The starting design was an 82-residue helical minibinder that lay against the strands and adjoining loops of a DUF1934 domain-containing protein from Paucilactobacillus. All structures and binding outcomes described here were computed, and none came from an assay.

Target sequence: MNKIKQKNNVQVKLKTTIIQPEGREEFEFSEPGQFIQMGGAYYLRYTEIQDGIETPVTFKFMDQSVVLTRHSDNRARFEFQLGKSIATHYQSAYGMMNLSVVTKKMVLNLNENENNGELWVDYELKSVDNVIGKYQIRLQFFN

Starting binder sequence: DDDEEIRKLLSRLPGFNRRERRELKFFIRILIFFYKKEKSGDASEKEKKEARKMKKKVKKIKEKNKELKEVFDEVEKLAEKD

The predicted pose of the binder on its target:
Amino acid sequence: MNKIKQKNNVQVKLKTTIIQPEGREEFEFSEPGQFIQMGGAYYLRYTEIQDGIETPVTFKFMDQSVVLTRHSDNRARFEFQLGKSIATHYQSAYGMMNLSVVTKKMVLNLNENENNGELWVDYELKSVDNVIGKYQIRLQFFN
Amino acid sequence: DDDEEIRKLLSRLPGFNRRERRELKFFIRILIFFYKKEKSGDASEKEKKEARKMKKKVKKIKEKNKELKEVFDEVEKLAEKD
């Protein structure tokens, strides 16, 4: 058996910025998490706690893409590939919405031997060719 | 602008937590965008189709939730203003 799952405890710091014409909204959080190597990919998993509600979050890091999945009743899966528009089915309390994730900037630095890294993503969400939101992710993890 | 009016509408929902208000705000922003696009006459066929889907979802929500019905009725009024 040559594909053994490796887990390492890390601290996760995430800052999400929503950029709107009237200004910016920022959300910050810092939680313990797991940095996992499995099947040739790296994963960062942690639980987001806001207003008493727990939402498991997974970042999957691949060669030229990063997948963010929020695991709740209203699951969201965003795939980031620099310079590409990638469709997503956004499950919300108000129904399924067909959106596109357009990645404008992405910098990923993983130090897998040190169990730390950072991810910077600037992206837009589109509905039928119209930009409906602009966002920034600033993620760090370390042990 | 519309985001300030939306914020005021959402403050009327004491049973909603911060995350629920944000998700609703996101949905409302998209809804107003498509309503205004239709009003202006600039909507493409794809945009008209998406607007119809969203209107259908809103109708179902209004039938099930009185508080949200009041919110969406006000959203429709906001979309009519120039």

Helix 2 of the binder supplied most of the interface. Its F26 rested among target Y90, M97, L99, L125 and I132, with F27 against target Y94 and M97 and I30 against target I132. Further along, binder F33 and F34 met target S127, V128 and N130. Helix 3 ran from target V128 to Y94, while helix 1 touched target E22. Each round applied swaps to the baseline, the best design up to that point.

In round 1, the R7K+K57M variant was predicted to bind more strongly than the starting design. Binder position 7, in helix 1, had no steady target contact with either side chain. In helix 3, K57 had hydrogen-bonded to the backbone of target M96. M57 instead packed on target G95, and binder K53 took over the hydrogen bond. Glycine leaves room for a nonpolar neighbour, so the methionine may have added packing without sacrificing the polar link, although neither swap was tested alone. Both were carried forward.

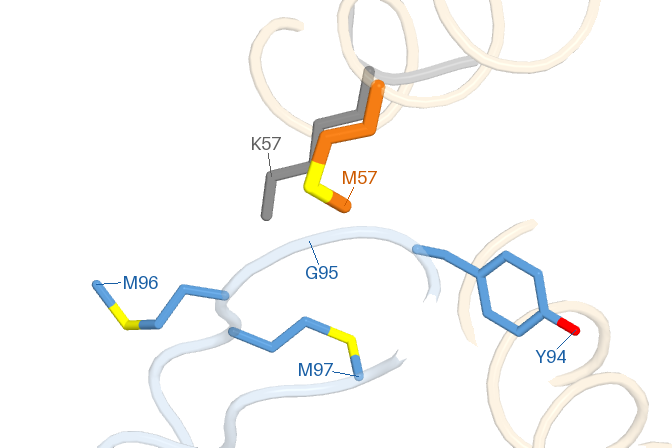
K57M beside target Y94, G95, M96 and M97, with the old side chain in gray, the new one in orange and target residues in blue. Only one of the repeated predictions is pictured each time, with dashes for its possible hydrogen bonds; a bond that most other predictions lack is treated as absent in the text.

In round 2, with E23L+L24Y, predicted binding went down. In helix 2, E23 had packed on target S92 and hydrogen-bonded to the backbone of target A93, whereas L23 packed on target Y90 and could form no such bond. Y24 only grazed target Y94, on which L24 had packed. Binder F26 also lost target M97, and F27 lost target Y94. Either swap could have unsettled this region, and the baseline was kept.

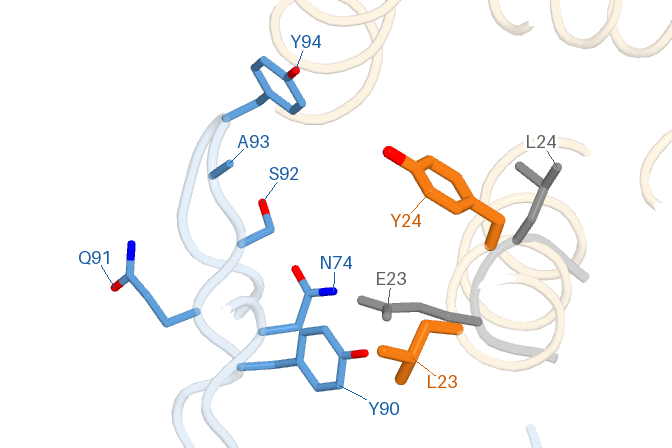
E23L+L24Y with target N74, Y90, Q91, S92, A93 and Y94.

Round 3 assessed E47S, and the modelled binder underperformed the baseline. From helix 3, E47 had packed on target V128 and hydrogen-bonded to target N130. Serine scarcely reached either, which suggested that it was too short to span the gap to this loop.

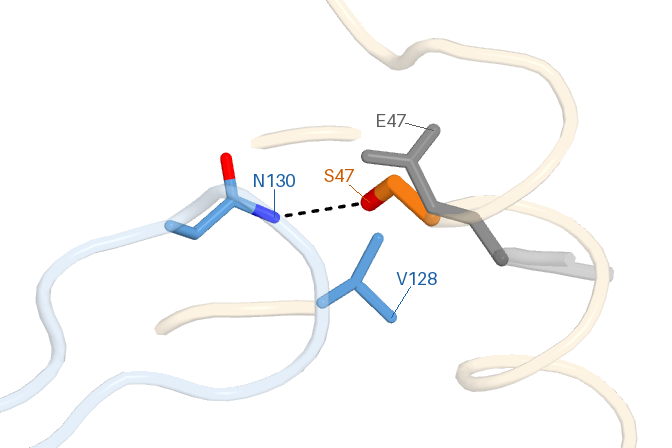
E47S with target V128 and N130.

In round 4, R19Q+E23L was predicted to reduce affinity sharply. Binder position 19, in helix 2, made only glancing contacts as either arginine or glutamine. L23 packed on target N74 and Y90 but again gave up the hydrogen bond to the target A93 backbone, and binder K25 lost its bond to target Q20. Two setbacks involving E23L hinted that leucine suited this partly polar edge poorly, though the accompanying swaps may have contributed.

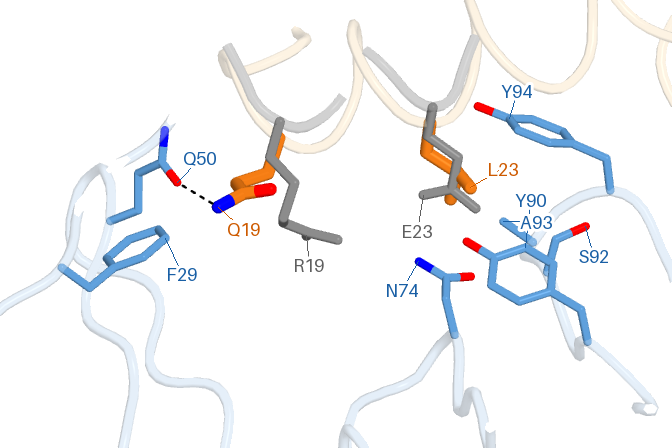
R19Q+E23L with target F29, Q50, N74, Y90, S92, A93 and Y94.

For the E20W+R29L variant of round 5, binding was expected to be far weaker than the baseline's. Both positions lay in helix 2, where E20 had brushed target Y94 and R29 had brushed target Q20 and I132. The variant could not be placed on the target with confidence, so there were no new contacts to interpret. Two charged residues had become hydrophobic, but their light original contacts did not explain so large a loss.

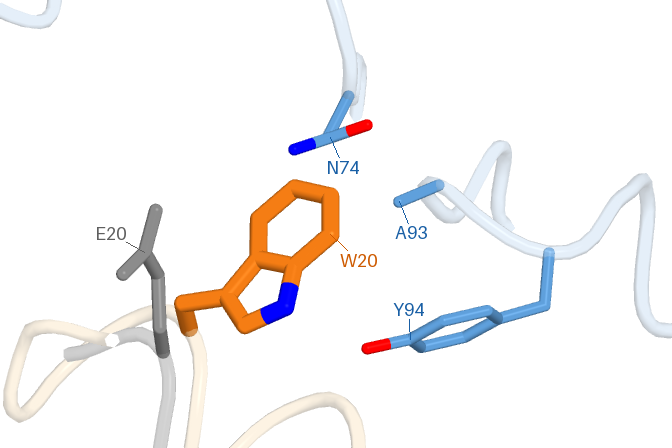
E20W with target N74, A93 and Y94.

Introduced in round 6, F26A compromised the predicted affinity. Alanine kept no steady contact with the hydrophobic patch of target Y90, M97, L99, L125 and I132 that the phenyl ring had covered. Farther away, binder F34 and E50 both lost their packing on target V128. The ring therefore appeared both to bury nonpolar surface and to help seat the rest of the binder.

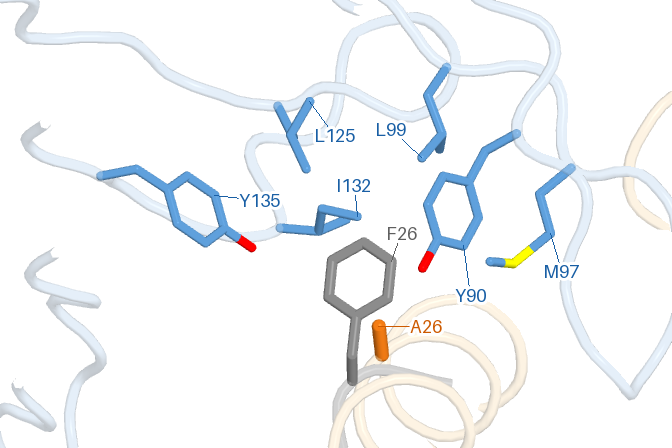
F26A with target Y90, M97, L99, L125, I132 and Y135.

In round 7, the F16Y+E47Y variant was predicted to bind about as strongly as the baseline and was not adopted. Binder position 16, in a loop, only skimmed target Y94 before and after. Y47 lost the hydrogen bond to target N130 but still packed on target V128, as binder K46 now did too. Taken with E47S, this suggested that reaching the valine mattered more than retaining the charge or the bond.

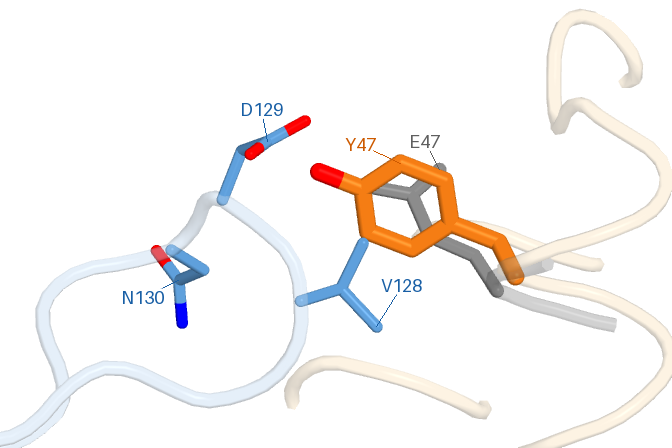
E47Y with target V128, D129 and N130.

In round 8, with F33I, computed binding went up. Both side chains packed on target N130 from helix 2, but in the variant binder K37 also hydrogen-bonded to that asparagine. The smaller, branched isoleucine may have fitted the loop better and let the lysine approach from one helical turn away. F33I joined the baseline.

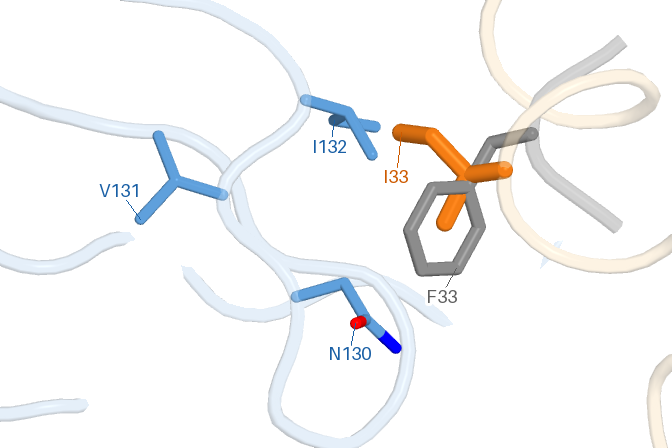
F33I with target N130, V131 and I132.

Round 9 assessed R29K+I33V, and the modelled binder performed like the baseline. V33 still packed on target N130. R29 had lightly touched target Q20, P21, E22 and I132, while K29 brushed only I132. These conservative swaps seemed to preserve enough shape and charge, but offered no advantage and were not kept.

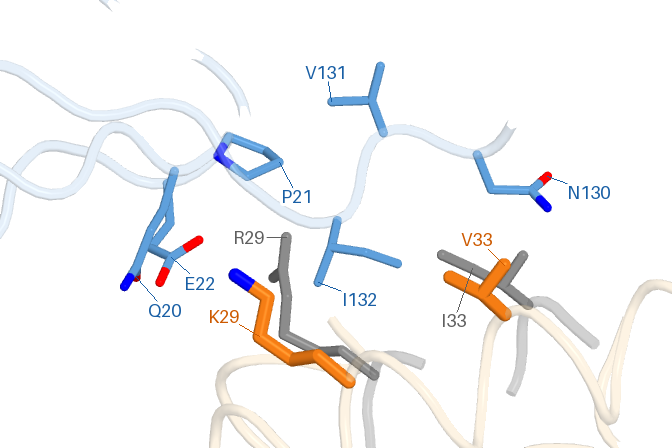
R29K+I33V with target Q20, P21, E22, N130, V131 and I132.

In round 10, E20Q was predicted to preserve affinity. Like the glutamate, the glutamine made only marginal contact with target Y94. The negative charge at this peripheral binder position appeared dispensable, and the baseline stood.

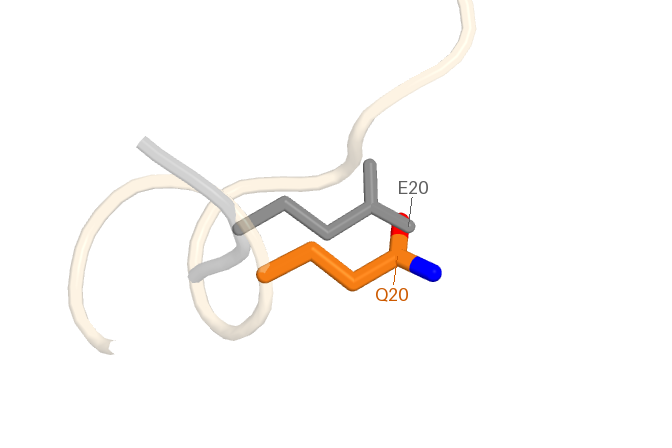
E20Q, with no target residue near enough to be drawn.

For the R29F+E47S variant of round 11, binding was expected to be weaker than the baseline's. F29 packed on target I132, a reasonable partner for an aromatic ring, but S47 again fell short of firm contact with target V128 and N130. Because E47S alone had already lowered predicted binding, the effect of the phenylalanine remained uncertain.

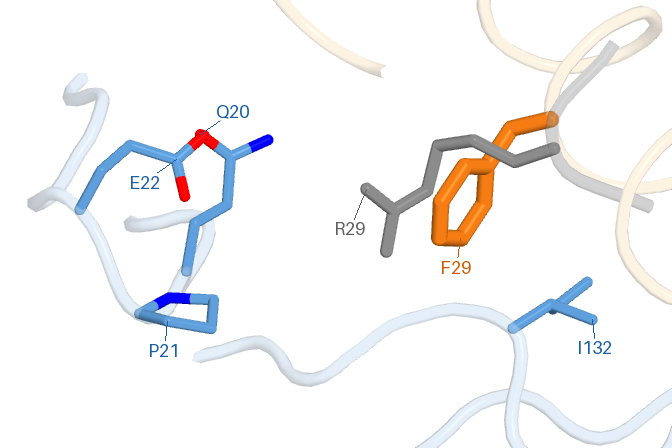
R29F with target Q20, P21, E22 and I132.

Introduced in round 12, K37Y gave a poorer predicted affinity. The tyrosine, in helix 2, hydrogen-bonded to target N130 as the lysine had, and packed on it as well, while binder K46 gained packing on target V128. These contacts did not account for the decline. The lysine's charge or flexibility may have mattered.

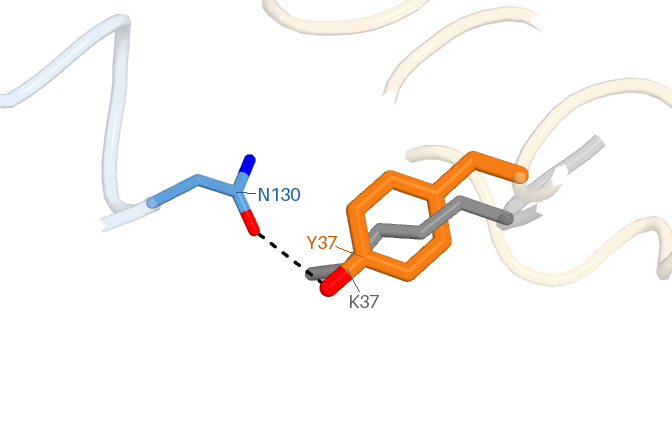
K37Y with target N130.

In round 13, the K25Q+I61V variant was predicted to bind about as strongly as the baseline. In helix 2, K25 had hydrogen-bonded to target Q20 and formed a salt bridge with target E22, whereas Q25 held no steady contact. In helix 3, the shorter V61 merely grazed target Y94, on which I61 had packed. These contacts apparently contributed little, as is common where water competes for exposed polar groups. Neither swap was retained.

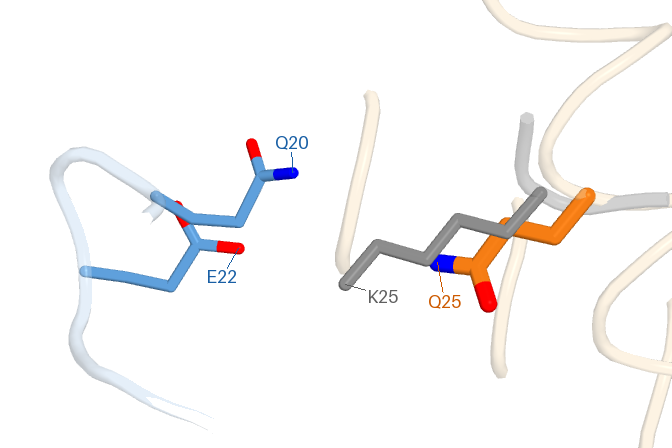
K25Q with target Q20 and E22.

In round 14, with R29L+E50N, predicted binding fell steeply. Binder R29 had lain loosely against target Q20, P21, E22 and I132, and E50, in helix 3, had packed on target V128. No reliable binding arrangement emerged for the variant. R29L was common to this result and that of round 5, which cast suspicion on leucine beside this largely polar patch, but it was never tested alone.

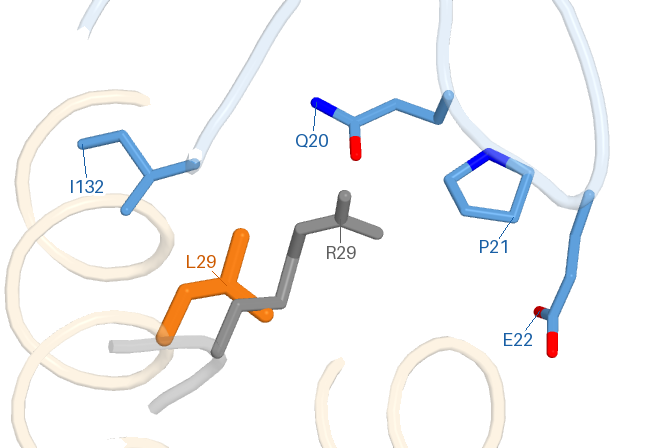
R29L with target Q20, P21, E22 and I132.

Round 15 assessed K25N+F34H, and the modelled binder outperformed the baseline. F34 had packed on target S127 and V128. H34 kept the valine contact and hydrogen-bonded to the serine, a pairing suited to a ring that carries polar nitrogens. N25 gave up the lysine's bonds and only brushed target E22, but binder R29 now bonded to both target Q20 and E22.

Elsewhere, binder R18 gained a salt bridge with target E25, and binder D3 shifted from the like-charged target E22 to P21. Binder E23 lost its bond to the target A93 backbone, which was evidently not essential in this arrangement. The gain could not be assigned to one swap, and both were carried forward.

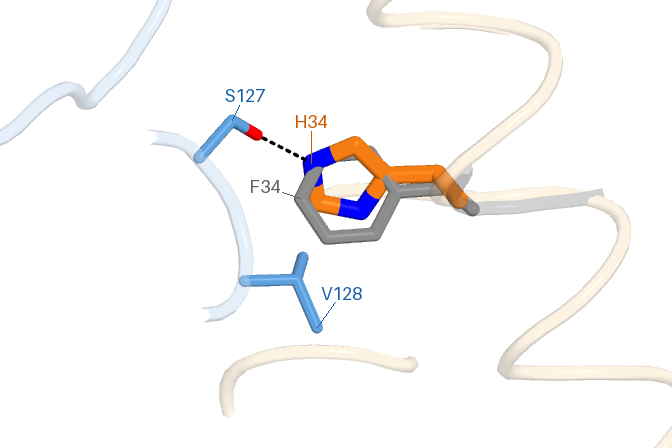
F34H with target S127 and V128, the old binder laid onto the new pose.

In round 16, R29K+M54L was predicted to reduce affinity. In this baseline, R29 formed a salt bridge with target E22, hydrogen-bonded to target Q20 and the I132 backbone, and packed on target P21 and I132. K29 only skimmed I132, while L54, in helix 3, packed on target M97 as M54 had. Arginine's broad guanidinium group can serve several partners at once, which may explain why lysine seemed tolerable in round 9 but not once that network had formed. A contribution from M54L could not be excluded, and the baseline was kept.

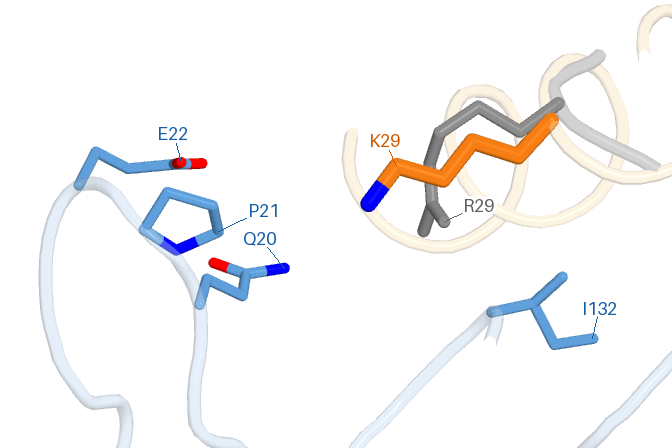
R29K with target Q20, P21, E22 and I132.

The best design overall was that of round 15, carrying R7K+K25N+F33I+F34H+K57M. It was predicted to bind far more strongly than the starting design, and its interface was modelled with confidence.

Final binder sequence: DDDEEIKKLLSRLPGFNRRERRELNFFIRILIIHYKKEKSGDASEKEKKEARKMKKMVKKIKEKNKELKEVFDEVEKLAEKD

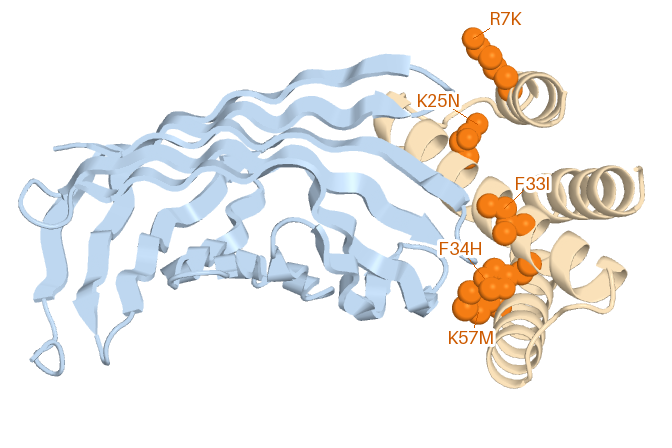
The whole final complex, with the target in pale blue, the binder in pale orange and side chains that differ from the start as orange spheres.

For this target, the predictions favored a hydrophobic centre with well-placed polar groups around it. The centre called for a large nonpolar side chain at binder position 26, covering target Y90, M97, L99, L125 and I132. In the best design it was flanked by binder L24, F27, I30, M54 and M57, while binder K53 and E50 hydrogen-bonded to the target strand at M96 and N98. Against target S127, V128 and N130, the preferred binder residues were a compact branched one at 33, histidine at 34 (tested only with K25N) and lysine at 37. Target Q20 and E22 were best met by binder R29, and target E25 paired with binder R18 and R22.

The predictions disfavored alanine at binder position 26, serine at 47 and tyrosine at 37, each tested alone. Leucine at 23 or 29 also looked risky, though only from paired swaps. Conservative changes at binder positions 16, 20 and 61 appeared tolerated, and additional contacts did not by themselves ensure stronger predicted binding.